The target is a K Homology domain-containing protein from Scleractinia.

Target sequence: MEKGSDNGKKSKNGGKTRNTNDDLRRSTQEEACEFLPVAENHIGFIIGKKGSTVKQIQETSGAKISTQSEKGRIGFAIRGNERQRARAKELIHKKLVGSY

Starting binder: MEEKKEEKKSLYEEIAEEVIEFLRKVLGDDSEVIEFVKNFAKHSSSPKSILKVAKDVIGDDHEEFREFIKKILKRLEEAEK

The two are predicted to dock like this:
């Protein structure tokens, strides 16, 4: 009966995890969900023809996006780590501004 | 067995289902795009808003979609009577 307490040696597991094995307070690197309100008439514009725009934003940012509403305001739920979410928001904002 | 103001939601719900079905027909059973529109439909109660989203997703150059919109607008007009 072999109980080697094999630990700490987890190769990669999802995402790029740094090896900060003594520090358990890295919640900012974990996946989170953030809501970005977007005007109702812009929702389709962000989705794009055949979903091409939102798919490209997901691929470029690494975040997952879905249409959602909070408190009667429509927009997008953006899931990912902090960097992925920031990137997705930037890309969405760029689309909305660039349409000028 | 409760009679409430579900008539408006019932009509909107029917229209949303038809829009989603049309999108499946045109775009295929790609659940990602369809899910974006289904989620939008859950949070909107405006048939015109969901048609606007569908237009953006399909494009204005889709002939069959333009006929579909006309059919929906006729139903909205009849419901107003």
């Amino acid at each position: 009966m072999e109980k080697g307490s094999d630990n700490g040696k987890k190769s990669k597991n999802g995402g790029k995890t740094r090896n900060t094995n003594d520090d358990l307070r890295r919640s900012t690197q974990e996946e989170a969900c953030e809501f970005l309100p977007v005007a109702e008439n812009h929702i389709g514009f962000i989705i794009g023809k055949k979903g091409s725009t939102v798919k490209q934003i997901q691929e470029t940012s690494g975040a997952k996006i879905s249409t959602q509403s909070e408190k009667g305001r429509i927009g997008f739920a953006i899931r990912g780590n902090e960097r992925q979410r920031a990137r997705a928001k930037e890309l969405i904002h760029k689309k909305l501004v660039g349409s000028y | 067995m409760e009679e409430k103001k579900e008539e408006k939601k019932s009509l909107y719900e029917e229209i949303a289902e038809e829009v989603i079905e049309f999108l499946r027909k045109v775009l295929g059973d790609d659940s990602e795009v369809i899910e974006f529109v289904k989620n939008f439909a859950k949070h909107s109660s405006s048939p015109k808003s969901i048609l606007k989203v569908a237009k953006d997703v399909i494009g204005d150059d889709h002939e069959e979609f333009r006929e579909f919109i006309k059919k929906i607008l006729k139903r909205l007009e009849e419901a107003e009577k």

Every structure and binding outcome here comes from computation, not experiment.

Problem: What does V33I+F36S+I58V do to the starting binder?

Solution: Predicted binding is essentially unchanged, so the start remains the parent sequence. In the binder's third helix, F36 packs against target I47, V54, I65, S66 and F76. Serine gives that up but keeps a hydrogen bond to the backbone of target T67. The larger I33 reaches target I47 and G51, perhaps compensating, while position 58 stays peripheral.

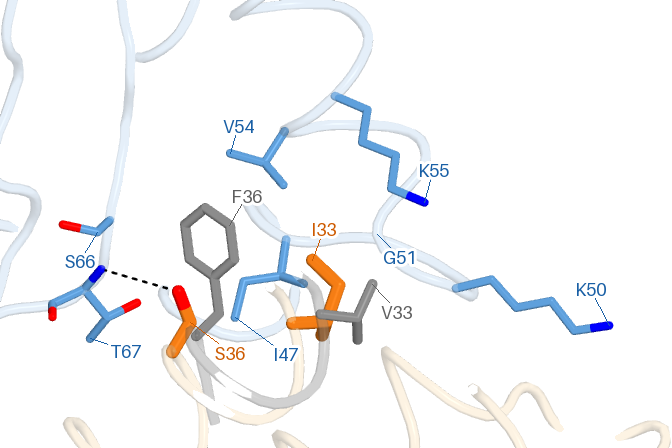
F36S and V33I near target I47, G51 and T67, with old side chains gray, new ones orange and target residues blue. These views use one predicted model apiece and draw its polar contacts as dashes; the description keeps to bonds found in a majority of the models.

Problem: How does F40G+D56E+I58F fare?

Solution: Predicted binding is sharply reduced, and the model cannot place the binder reliably. The parent's F40, also in the third helix, lies against target E40, I43, T67 and I74. Glycine removes that ring and tends to destabilize helices, making it a plausible cause, though two fourth-helix swaps accompany it.

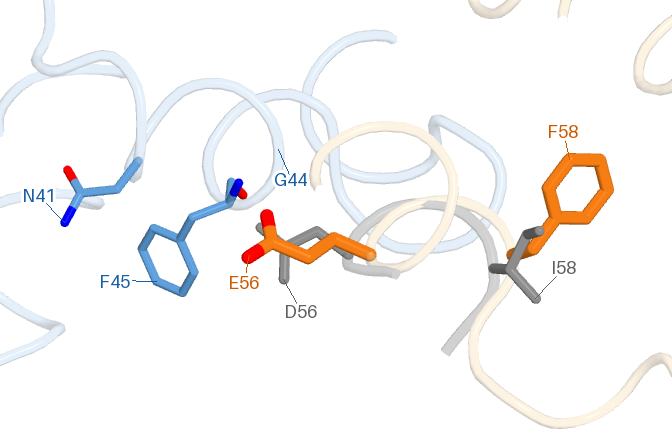
D56E and I58F, shown with target N41, G44 and F45.

Problem: What happens with L27N+E32W+V53W?

Solution: This variant comes out far behind in the prediction, with no dependable docking. Binder L27 and E32 only graze the target, but V53, in the fourth helix, sits against target I43 and G44. Glycine lets a partner approach closely, so there may be no room for tryptophan.

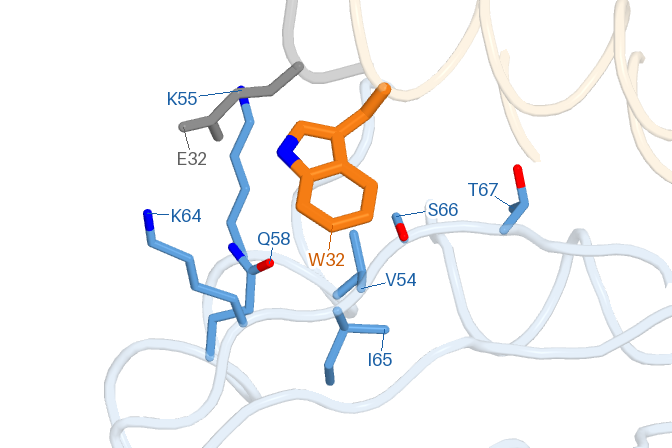
E32W, shown with target V54, K55, Q58 and K64.

Problem: How does F36N+H43Y+D56Y compare with the parent sequence?

Solution: The two are about level in predicted binding, and the parent stays. Binder N36 loses the ring's hydrophobic contacts but still hydrogen-bonds to the target T67 backbone, again suggesting that the ring is dispensable. Binder Y43 trades target Q68 for G72. Binder Y56 rests on target G44 and F45, replacing aspartate's hydrogen bond to the F45 backbone with packing.

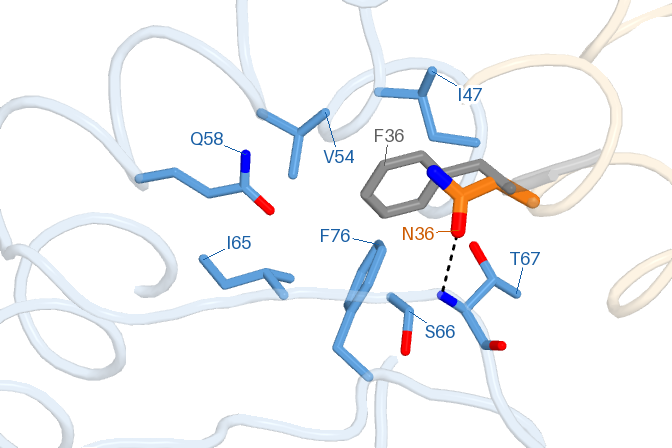
F36N among target I47, V54, S66 and T67.

Problem: What is the effect of E32I+F36W+V57A?

Solution: The variant is much less likely to bind, by the model. Binder W36 retains the old ring's packing partners and I32 hardly reaches the target, but A57, in the fourth helix, loses valine's contact with target I47. Binder K52, D56 and D61 also lose polar links to target N41, F45 and K49. Extra bulk at 36 and less at 57 may together unseat that helix.

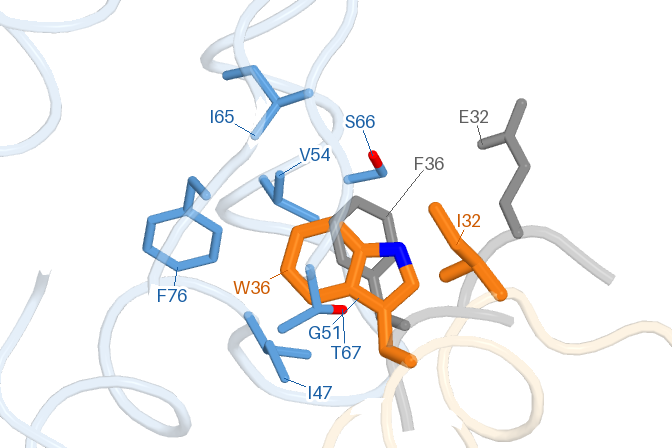
F36W and E32I, shown with target I47, G51, V54 and T67.

Problem: Where does V33A+F40V+D61E land?

Solution: It falls behind in the prediction. Binder V40 still touches target I43 and I74 but no longer spans E40 and T67, while A33 makes only glancing contact. In the loop after the fourth helix, E61 loses aspartate's salt bridge to target K49, so preserving a charge does not guarantee preserving its pairing.

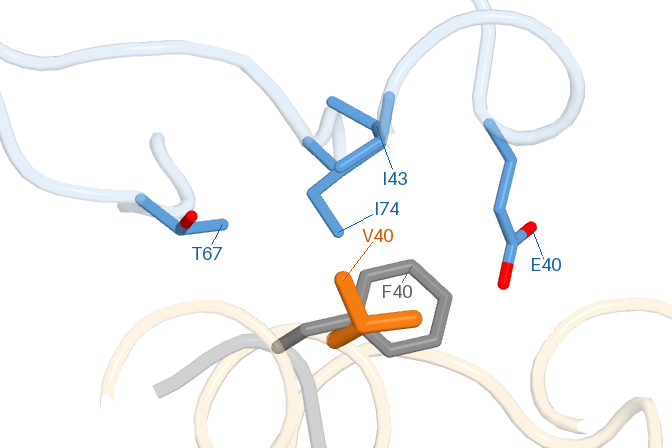
F40V beside target E40, I43, T67 and I74.

Problem: What does the model make of N39Y+V57Q+G59Y?

Solution: Predicted binding drops steeply, leaving no trustworthy arrangement to inspect. In the parent, N39 touches target T67, and V57 packs against target I47 while its backbone bonds to that of target K50. A polar glutamine may suit this hydrophobic spot poorly, though either tyrosine could also interfere.

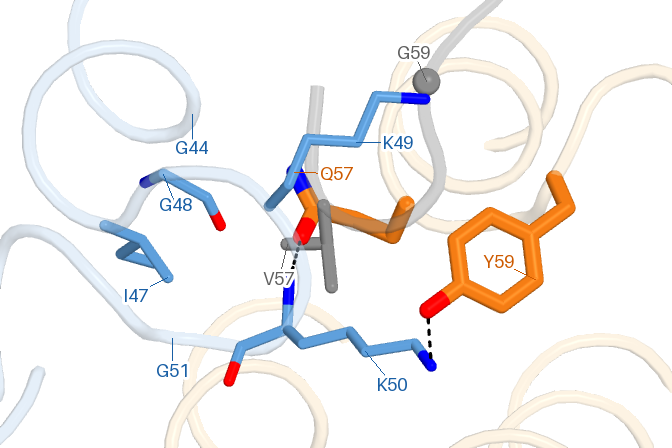
V57Q and G59Y, shown with target I47, K49 and K50.

Problem: How does the binder respond to K52N+V53S+V57A?

Solution: It becomes far less likely to bind, by the model, which finds no convincing placement. The parent's K52 hydrogen-bonds to the target N41 backbone, and its two valines cover target I43, G44 and I47. Shrinking both probably strips the fourth helix of much of its nonpolar grip.

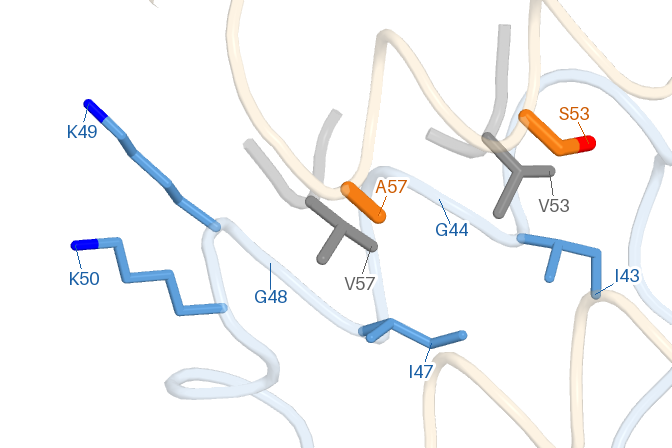
V57A and V53S near target I43, G44 and I47.

Problem: What comes of F40N+H43Q+G59D?

Solution: Predicted binding is reduced. Binder Q43 gains a hydrogen bond to target S69 but leaves Q68 and I74. Binder D59 forms a salt bridge with target K50, while the bridge from binder D61 to target K49 disappears. Of the ring's four partners, N40 keeps only target I74, and the new polar bonds apparently cannot make up the losses.

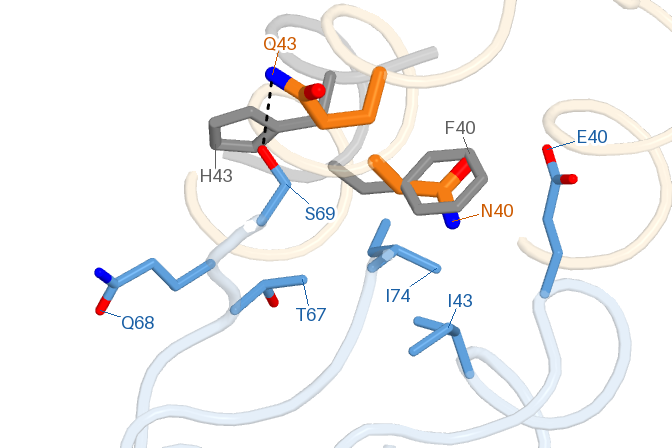
H43Q and F40N near target I43, Q68, S69 and I74.

Problem: How does L27I+F40W+D56R turn out?

Solution: It finishes far behind in the prediction, without a reliable bound structure. Tryptophan may be too large for the site between target I43 and I74. Arginine at binder position 56 also brings positive charge near target K49 and K50, and neither effect can be separated from L27I.

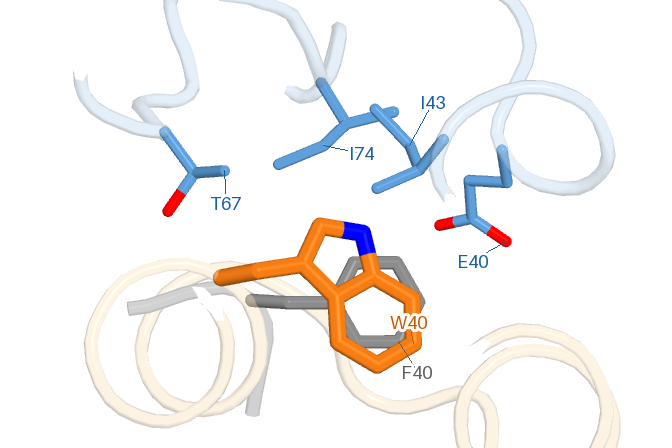
F40W, shown with target E40, I43, T67 and I74.

Problem: What does E32F+F36Q+H43I do?

Solution: Predicted binding is improved, and this variant becomes the parent sequence. Where glutamate hardly touched, binder F32 packs against target V54, K55 and Q58, whose carbon-rich side chains can support a ring. Binder Q36 hydrogen-bonds to both the backbone and side chain of target T67, and binder N39 adds a bond to that backbone. Binder I43 keeps histidine's partners, target Q68, S69 and I74, using a nonpolar side chain. The gain belongs to the three swaps together.

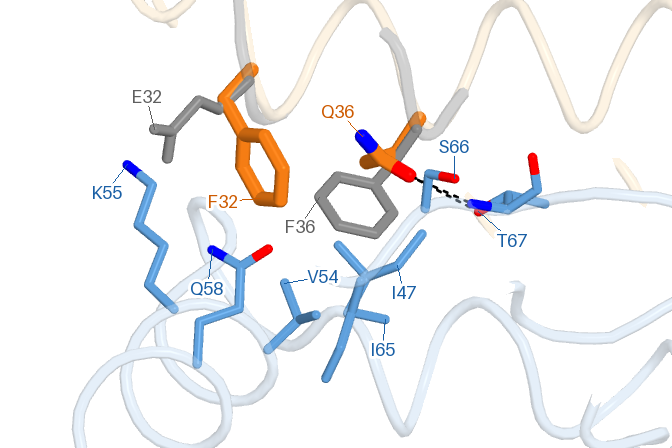
F36Q and E32F beside target V54, K55, Q58 and T67.

Problem: How does V33T+P47A+D56Y compare with this parent?

Solution: It comes out ahead in the prediction, and all three swaps are carried forward. Threonine is about valine's size but adds a hydroxyl, and binder T33 now hydrogen-bonds to target K55 and the K50 backbone while still touching G51. Binder Y56 packs on target G44 and F45, giving up a bond to the F45 backbone, and binder K52 lets go of target N41. Position 47 of the binder has no lasting contact before or after. Since D56Y also appeared in a neutral variant, its own contribution is uncertain.

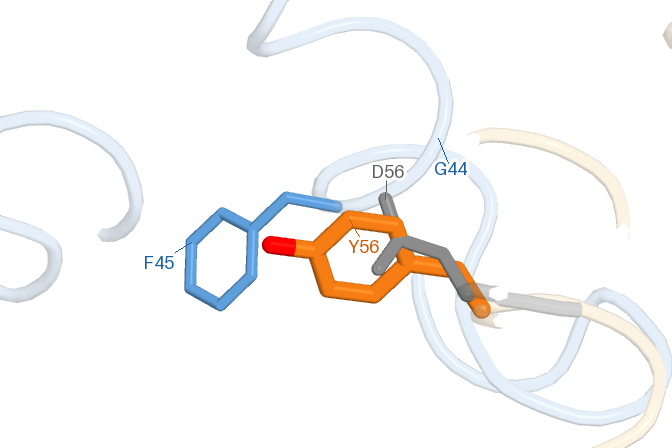
D56Y beside target G44 and F45.

Problem: What follows from S44G+K48R+V53N?

Solution: Predicted binding is greatly reduced. The binder's loop loses the hydrogen bond from S44 to target E40, although neighboring S45 picks up that partner, and R48 makes no stable contact. Binder N53 bonds to the backbones of target E40, I43 and G44. These added bonds do not explain the drop, but burying a polar amide where valine sat may be costly.

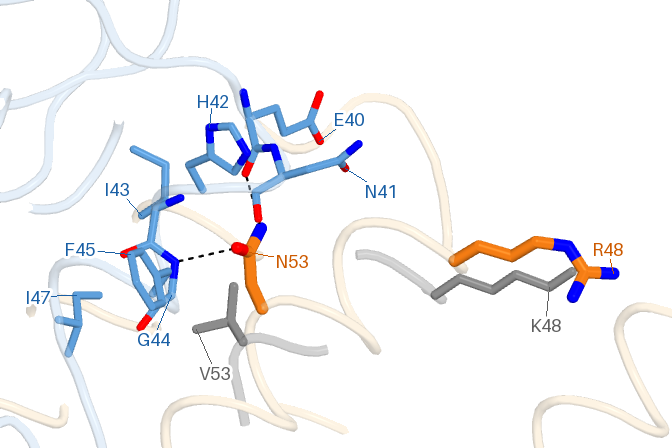
V53N and K48R, shown with target E40, I43 and G44.

Problem: How does F40M+E64D+K71S fare?

Solution: The variant is less likely to bind, by the model. Binder M40 touches the same target residues as phenylalanine, E40, I43 and I74, and both fifth-helix swaps lack steady target contacts. The contacts offer no explanation, though a flexible chain may fill the site less well than a rigid ring.

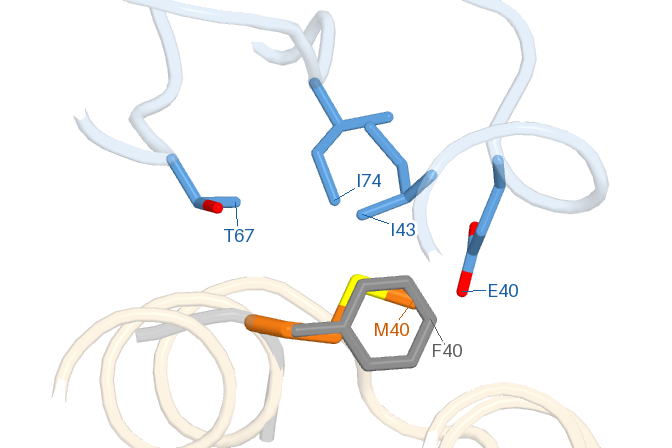
F40M among target E40, I43, T67 and I74.

Problem: What happens under Q36L+F40M+K52I?

Solution: Predicted binding falls sharply. Binder L36 keeps a main-chain bond to target T67, but its side chain cannot make glutamine's hydrogen bonds. Binder M40 loses target I43, binder T33 loses target K50, and position 52 stays marginal. The fall exceeds that of the previous F40M variant, which suggests a cost from Q36L, without ruling out K52I.

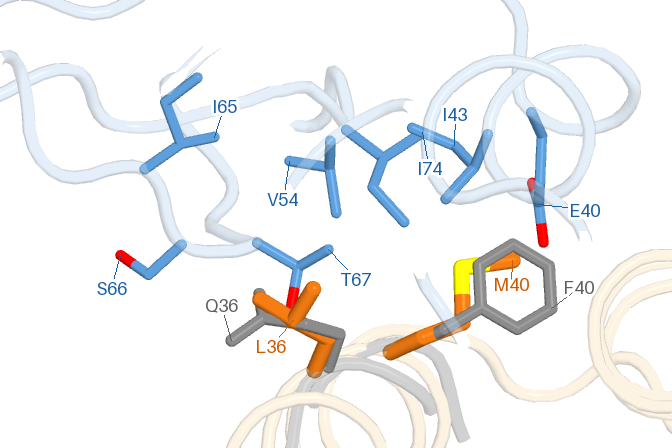
Q36L and F40M near target I43, S66, T67 and I74.

Problem: And what about T33D+N39S+S49Y?

Solution: This one trails far behind in the prediction. Despite its complementary charge, binder D33 loses threonine's bonds to target K50 and K55, and the salt bridge from binder D30 to target K55 goes too. The shorter S39 no longer bonds to target T67, while binder Y49 exchanges a hydrogen bond with target E40 for packing on E40 and N41. Losses at all three sites probably add up.

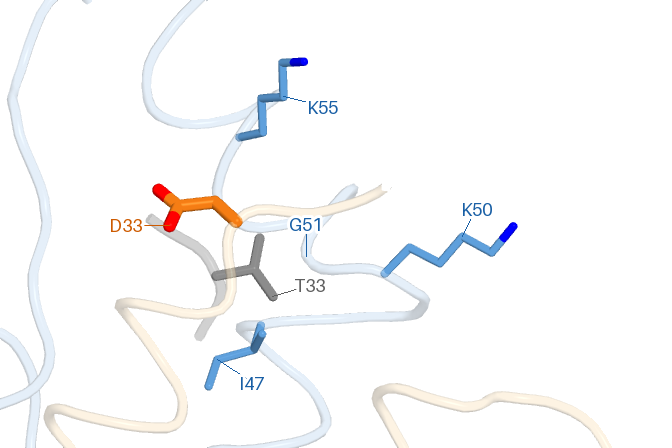
T33D beside target K50, G51 and K55.

The best design overall carries E32F+V33T+F36Q+H43I+P47A+D56Y. Its predicted binding is greatly improved over the start, and its interface is modelled with confidence.

Final binder: MEEKKEEKKSLYEEIAEEVIEFLRKVLGDDSFTIEQVKNFAKISSSAKSILKVAKYVIGDDHEEFREFIKKILKRLEEAEK

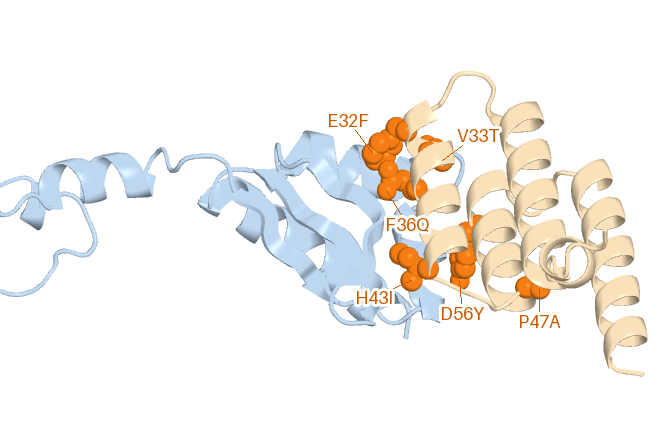
The final complex, with the target pale blue, the binder pale orange and side chains that differ from the start as orange spheres.

The predictions favor a binder with a closely fitted hydrophobic center: F40 against target I43 and I74, V53 against target G44, and V57 against target I47. Every variant that replaces one of these falls behind, though always with other swaps present. Around them, the favored design packs F32 on target V54, K55 and Q58, I43 on target Q68, S69 and I74, and Y56 on target G44 and F45.

The polar positions appear to need precise reach. Binder Q36 and N39 bond to target T67, T33 to target K50 and K55, and S44 and S49 to target E40, while D30 and D61 pair with target K55 and K49. The model's results argue against tryptophan at the interface, against shrinking the central residues or making them polar, and against trading fitted packing for extra hydrogen bonds.